Designing an antibody Fv against a bacterial DUF4258 domain-containing protein

Target sequence: MNCKEIAFSRHAVQRMFERGISRDAVVSTLSAGEVIDEYPTDQPYPSVLMLGWFDGQPLHLVAAKDAISDHCIVITVYIPKVDQWMEGFRKRNLP

Starting heavy and light chains, each numbered sequentially: VH: EVQLLESGGGLVQPGGSLRLSCAASGFTFSDYAMSWVRQAPGKGLEWVSSIGRSGVFTYYADSVKGRFTISRDNSKNTLYLQMNSLRAEDTAVYYCARDQEVYTASAAGGLVWGQGTTVTVSS VL: QAVLTQPASLSASPGASASLTCTLRSGISVGNFNIYWYQQKPGSPPQYLLRYQPDSDKQQGSGVPSRFSGSKDASANAGILLISGLQSEDEADYYCMIELAQNNVFGGGTKLTVL

The predicted pose of the binder on its target:
Amino acid sequence: MNCKEIAFSRHAVQRMFERGISRDAVVSTLSAGEVIDEYPTDQPYPSVLMLGWFDGQPLHLVAAKDAISDHCIVITVYIPKVDQWMEGFRKRNLP
Amino acid sequence: EVQLLESGGGLVQPGGSLRLSCAASGFTFSDYAMSWVRQAPGKGLEWVSSIGRSGVFTYYADSVKGRFTISRDNSKNTLYLQMNSLRAEDTAVYYCARDQEVYTASAAGGLVWGQGTTVTVSS
Amino acid sequence: QAVLTQPASLSASPGASASLTCTLRSGISVGNFNIYWYQQKPGSPPQYLLRYQPDSDKQQGSGVPSRFSGSKDASANAGILLISGLQSEDEADYYCMIELAQNNVFGGGTKLTVL
């Protein structure tokens, strides 16, 4: 995402602290990451699921963008688990 | 087999408008992001615009932002590029390209290209 | 400053190897990007060759021979396309690409000549 400003939700900050995810990893994923799912009906803004790689480790984040201001909001962030995601971390395993 | 067929190119004067279309077949169109890439005569590749599978997320090169509008109609398997305020530097072959398949293990692939349509902007 | 820099031309002999580089500008790190490679022959649209991220997240394009491979040189901040066992049909223009903030950015291209 091309963001003029990046805001982090309370949930995203808590997840970053709990899981040791750096701000640099999140910023890298916003700029270099791949959109792997879309949530066009999310409110207040449409959001996307992104996959990035930082220091050889996969990272997932959900981000929204206010198309008028180009302000981005990081809604949540996590390290995808191998028991929940197929190889490549783009598609969930079936239950 | 993936097929992408561009149309709507032609000769137009500076300041004019054209609408490009790309008819898609051989894949589930609504599962893929789509892109336009252009190539000026004797030059390299230049990305123009991309659109997400839903049509909600759009992205533009700075050189075309505000003048070009990308859109799609998933019911017709068709990608569009509305080009307004055309300039001589917009002269190129315009390629339709299938971009990433969202929500699949295979979504990491590169662009699959059409044959292109020629746009000439000349006085 | 260009986002991606490729040498304009490269020559190599049949049966040898060619190493094509795609250097990212300072301020962005090759380790963070998928590096995509395309081949274009005269009069034809480009064709996808392969993508490389870390070694565990790579993809070969359909029908692309295994003698084409991707890698990264972190010290040079560059993506690399290696073509081994060069054949005359490998003579083409080669473009690298990254997605930077969902903007696809191409290098200027390298013309590979097989002599």

All structures and binding outcomes here are computed predictions, not measurements.

1. What happens with two light-chain mutations, S to I at position 56 and E to Q at position 99? Prediction: The pair gives a better predicted binder, which becomes the baseline. Light S56 only grazes target W53, whereas the larger, hydrophobic isoleucine rests against target W53 and E87. Light 99 stays in marginal contact, but removing its negative charge may ease repulsion from target E34, which gains a hydrogen bond from light Y36. Neither mutation can be credited alone.

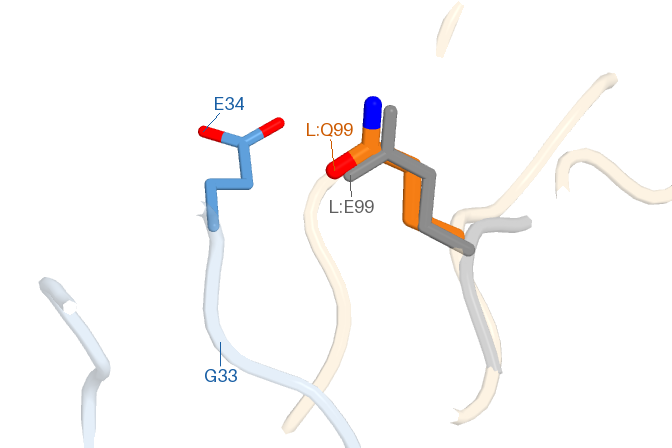
Light E to Q at position 99 near target G33 and E34, with the old side chain gray, the new one orange and target residues blue. Here and below, any dashes link polar atoms that lie close in one sampled model; the discussion ignores those that don't recur across predictions.

2. How does heavy V to K at position 102 fare? Prediction: It is a far poorer predicted binder, and the baseline stands. The valine lies against target D37, while the lysine variant cannot be placed reliably. A positive charge might seem suited to this acidic patch, but the site may need a compact side chain.

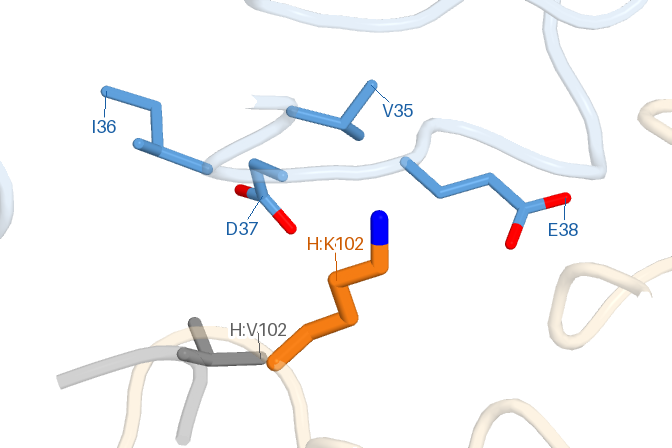
Heavy V to K at position 102, with target V35, I36, D37 and E38.

3. What follows from light A to N at position 101? Prediction: This is a better predicted binder and is carried forward. Like alanine, asparagine touches target M1 and N2 and shares a backbone hydrogen bond with target S31. It adds packing against S31 and a hydrogen bond to the M1 backbone, suggesting that a small amide suits the target's N-terminal corner. Elsewhere, heavy S54 regains a backbone bond to target E38 that was lost in step 1, while light Q102 loses its bond to target G33.

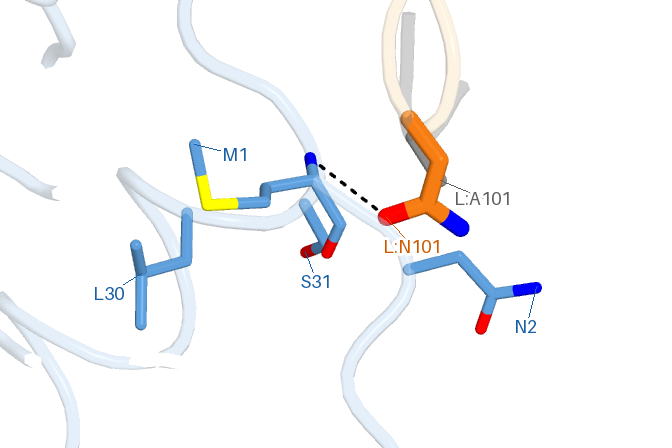
Light A to N at position 101, with target M1, N2, L30 and S31.

4. What does heavy R to Y at position 53 do? Prediction: The result is a much poorer predicted binder and is dropped. The arginine forms a salt bridge with target D37 and a backbone hydrogen bond to target E38. Tyrosine yields no trustworthy pose, so the cause is uncertain, but a rigid, neutral ring may suit this acidic strand less than a flexible, positive side chain.

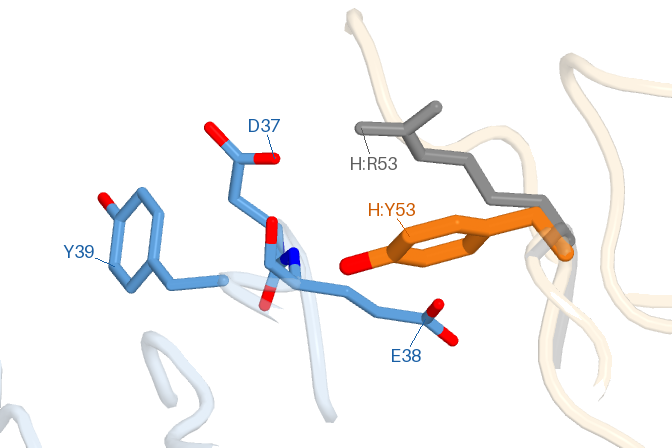
Heavy R to Y at position 53, overlaid on the earlier pose beside target D37, E38 and Y39.

5. What about heavy S to I at position 54? Prediction: A far poorer predicted binder results, so serine stays. It hydrogen-bonds to target E38 through both backbone and side chain, and touches target P40. The variant's placement is unresolved, but isoleucine lacks the hydroxyl and may crowd this close polar contact.

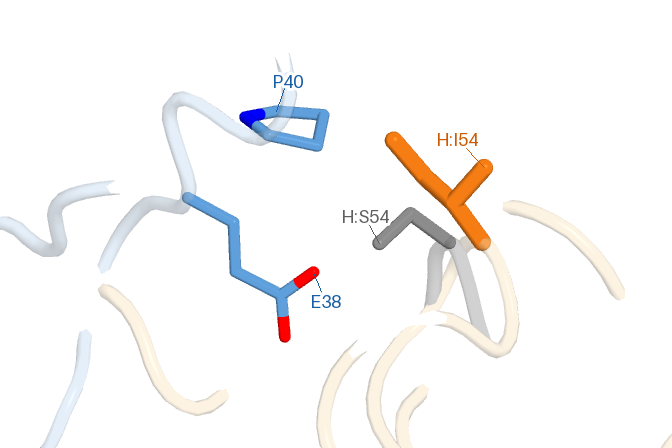
Heavy S to I at position 54, overlaid on the earlier pose beside target E38 and P40.

6. How does light D to P at position 57 compare? Prediction: It is a poorer predicted binder than the baseline, which remains. The aspartate hydrogen-bonds to and lies against target W53, and forms a salt bridge with target R90. Proline has neither a charge nor a polar side chain and contacts only target E87. Light Y36 also lets go of target E34, and heavy A108 of target R90. These losses plausibly explain the decline.

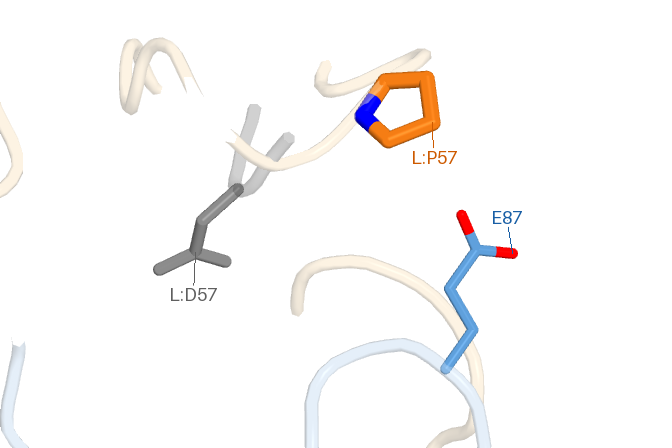
Light D to P at position 57 near target E87, with the old binder overlaid on the new pose.

7. What comes of light N to Y at position 32? Prediction: The variant is a comparable predicted binder and is not adopted. A hydrogen bond to target S28 gives way to packing against the same helix residue, and heavy A108 loses contact with target R90. The site appears to tolerate either an amide or a ring.

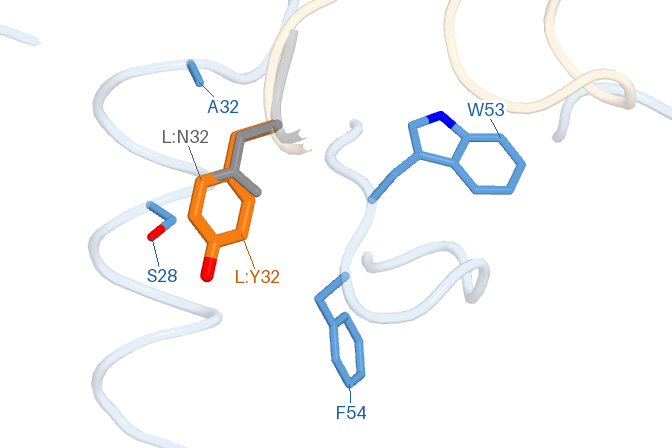
Light N to Y at position 32, with target S28, A32, W53 and F54.

8. What is the effect of heavy Y to G at position 103? Prediction: Glycine makes a better predicted binder, the new baseline. Tyrosine lies against and hydrogen-bonds to target D37, and its backbone bonds to target K91. Glycine trades these for a backbone-to-backbone hydrogen bond with target I36, while heavy V102 shifts from target I36 to E38. The gain comes despite losing the salt bridge between heavy R53 and target D37. Without the ring, the loop may settle more comfortably along the target strand.

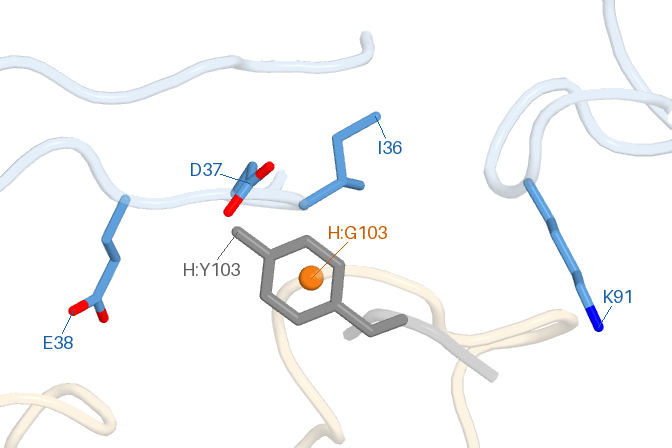
Heavy Y to G at position 103, with target I36, D37, E38 and K91.

9. What happens with heavy G to S at position 52? Prediction: It is about as good a predicted binder, and glycine is kept. Both residues only brush target E38. Heavy F57 loses contact with target P40, and light N32 its bond to target S28, at no evident net cost. There seems to be room for a very small side chain.

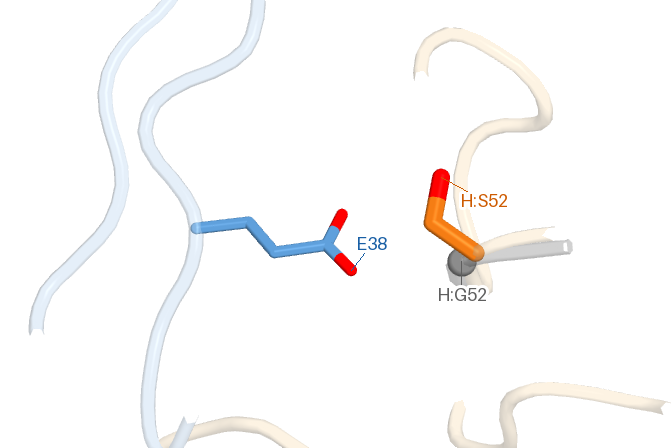
Heavy G to S at position 52, beside target E38.

10. And heavy G to N at position 52? Prediction: This one is a far poorer predicted binder and is set aside. Where glycine hardly reaches target E38, asparagine presses against it and forms a hydrogen bond. Heavy R53 swaps its backbone bond to E38 for a salt bridge, and heavy S54 loses its side-chain bond to E38 and its contact with target P40. The new contact probably disrupts a more valuable arrangement around it.

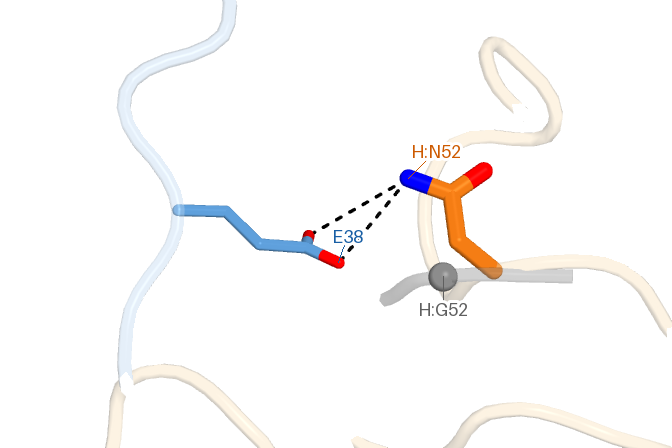
Heavy G to N at position 52, beside target E38.

11. How does light N to K at position 101 fare? Prediction: Lysine gives a poorer predicted binder, so asparagine stays. Both touch target M1, N2 and S31 and keep the backbone bond to S31. Farther away, heavy S54 loses its side-chain bond to target E38, while heavy R53 regains its salt bridge with target D37. The local contacts do not explain the decline.

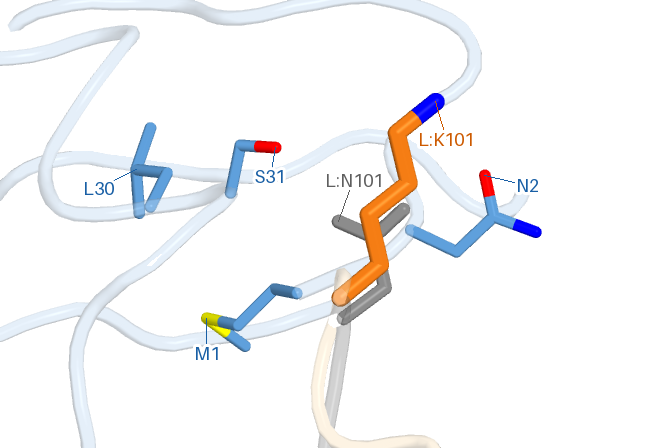
Light N to K at position 101, with target M1, N2, L30 and S31.

12. What if heavy G to I at position 103 accompanies light N to D at position 101? Prediction: The combination is a much poorer predicted binder and is discarded. In the baseline, these positions make backbone bonds to target I36 and S31 respectively, but the variant has no dependable pose. Branched bulk at heavy 103, negative charge at light 101, or both could be responsible.

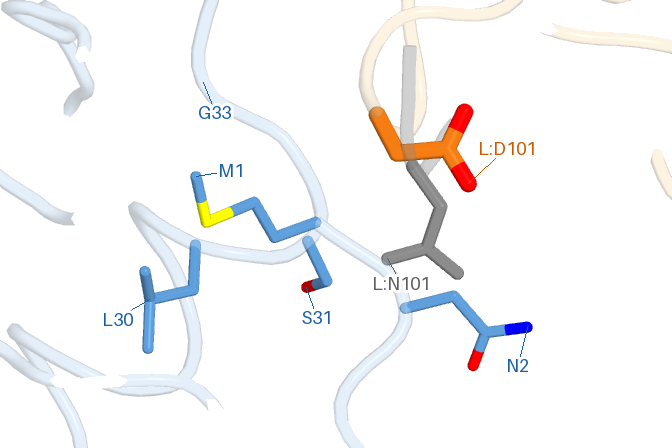
Light N to D at position 101, overlaid on the earlier pose beside target M1, N2, S31 and G33.

13. What does light N to L at position 101 do? Prediction: It makes a poorer predicted binder, leaving the baseline unchanged. Leucine preserves the contacts with target N2 and S31, including the backbone bond, but loses target M1. Since it is close to asparagine in size, polarity or shape may be what matters here.

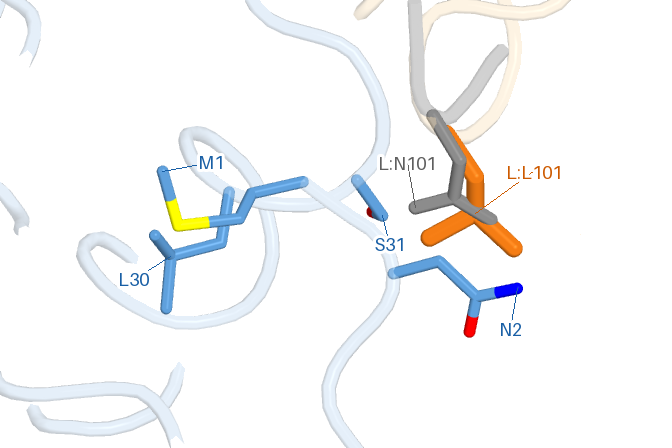
Light N to L at position 101, with target M1, N2, L30 and S31.

14. What follows from heavy G to Y at position 103 with light Q to N at position 99? Prediction: Together they give a poorer predicted binder, and neither is kept. Tyrosine retains the backbone bond to target I36 and again engages target D37, but heavy V102 loses target E38. The shorter light N99 no longer grazes target E34 or V35. The result agrees with step 8 and suggests that the I36 bond alone is not glycine's advantage, though the two mutations' effects cannot be separated.

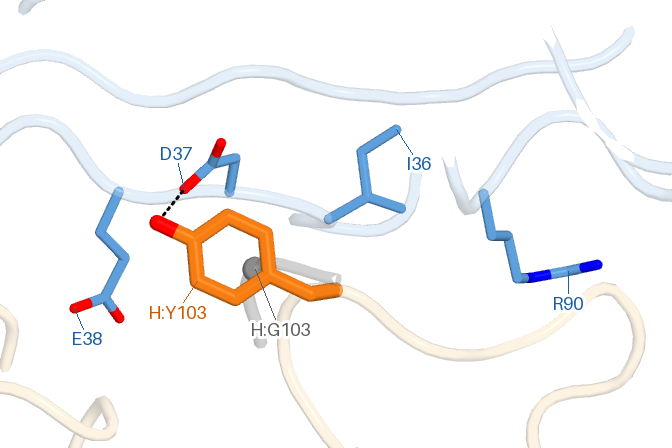
Heavy G to Y at position 103, with target I36, D37, E38 and R90.

15. How does heavy F to V at position 57 compare? Prediction: The variant is a poorer predicted binder, so phenylalanine remains. Its ring spans target E38, P40, P46, S47 and V48, whereas valine holds no lasting contact, probably because it is too short to cover this largely nonpolar patch. Heavy S54 also loses its side-chain bond to target E38, and the returning salt bridge between heavy R53 and target D37 does not compensate.

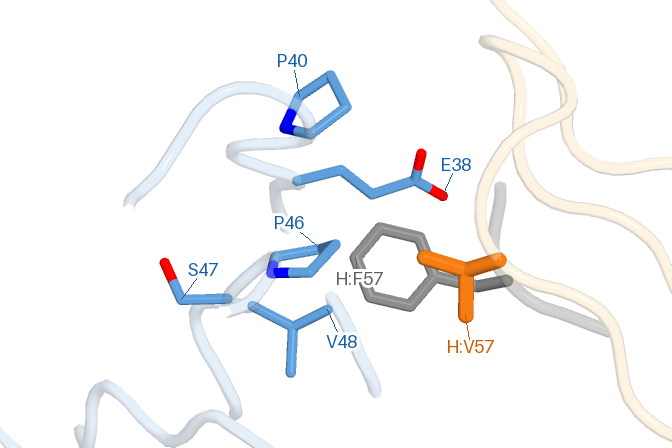
Heavy F to V at position 57, with target E38, P40, P46, S47 and V48.

The best design is the baseline from step 8, a far better predicted binder than the start, with a confidently modelled interface. Its light chain carries S to I at position 56, E to Q at position 99 and A to N at position 101, and its heavy chain carries Y to G at position 103.

Final sequences: VH: EVQLLESGGGLVQPGGSLRLSCAASGFTFSDYAMSWVRQAPGKGLEWVSSIGRSGVFTYYADSVKGRFTISRDNSKNTLYLQMNSLRAEDTAVYYCARDQEVGTASAAGGLVWGQGTTVTVSS VL: QAVLTQPASLSASPGASASLTCTLRSGISVGNFNIYWYQQKPGSPPQYLLRYQPDIDKQQGSGVPSRFSGSKDASANAGILLISGLQSEDEADYYCMIQLNQNNVFGGGTKLTVL

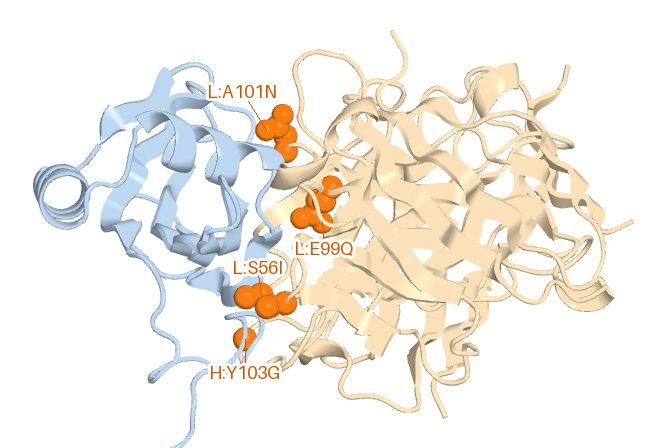
The final complex, with the target pale blue, the binder pale orange and side chains that differ from the start as orange spheres.

Along the target's I36 to P40 stretch, the predictions favor a close fit from compact heavy-chain residues: glycine or serine at 52, serine at 54 to bond with target E38, valine at 102 and glycine at 103. They also favor an aromatic ring at heavy 57 over target P40 and P46 to V48, and arginine over tyrosine at heavy 53, although its salt bridge appears dispensable.

On the light chain, they favor a small neutral amide at 101 against target M1, N2 and S31, and aspartate at 57 beside target W53 and R90. Hydrophobic light I56 and neutral light Q99 are supported as a pair, while light 32 accepts asparagine or tyrosine.

The predictions argue against asparagine at heavy 52, isoleucine at heavy 54, valine at heavy 57, lysine at heavy 102, proline at light 57, and lysine or leucine at light 101. They favor preserving the hydrogen bonds around target E38 over adding a contact that disturbs them.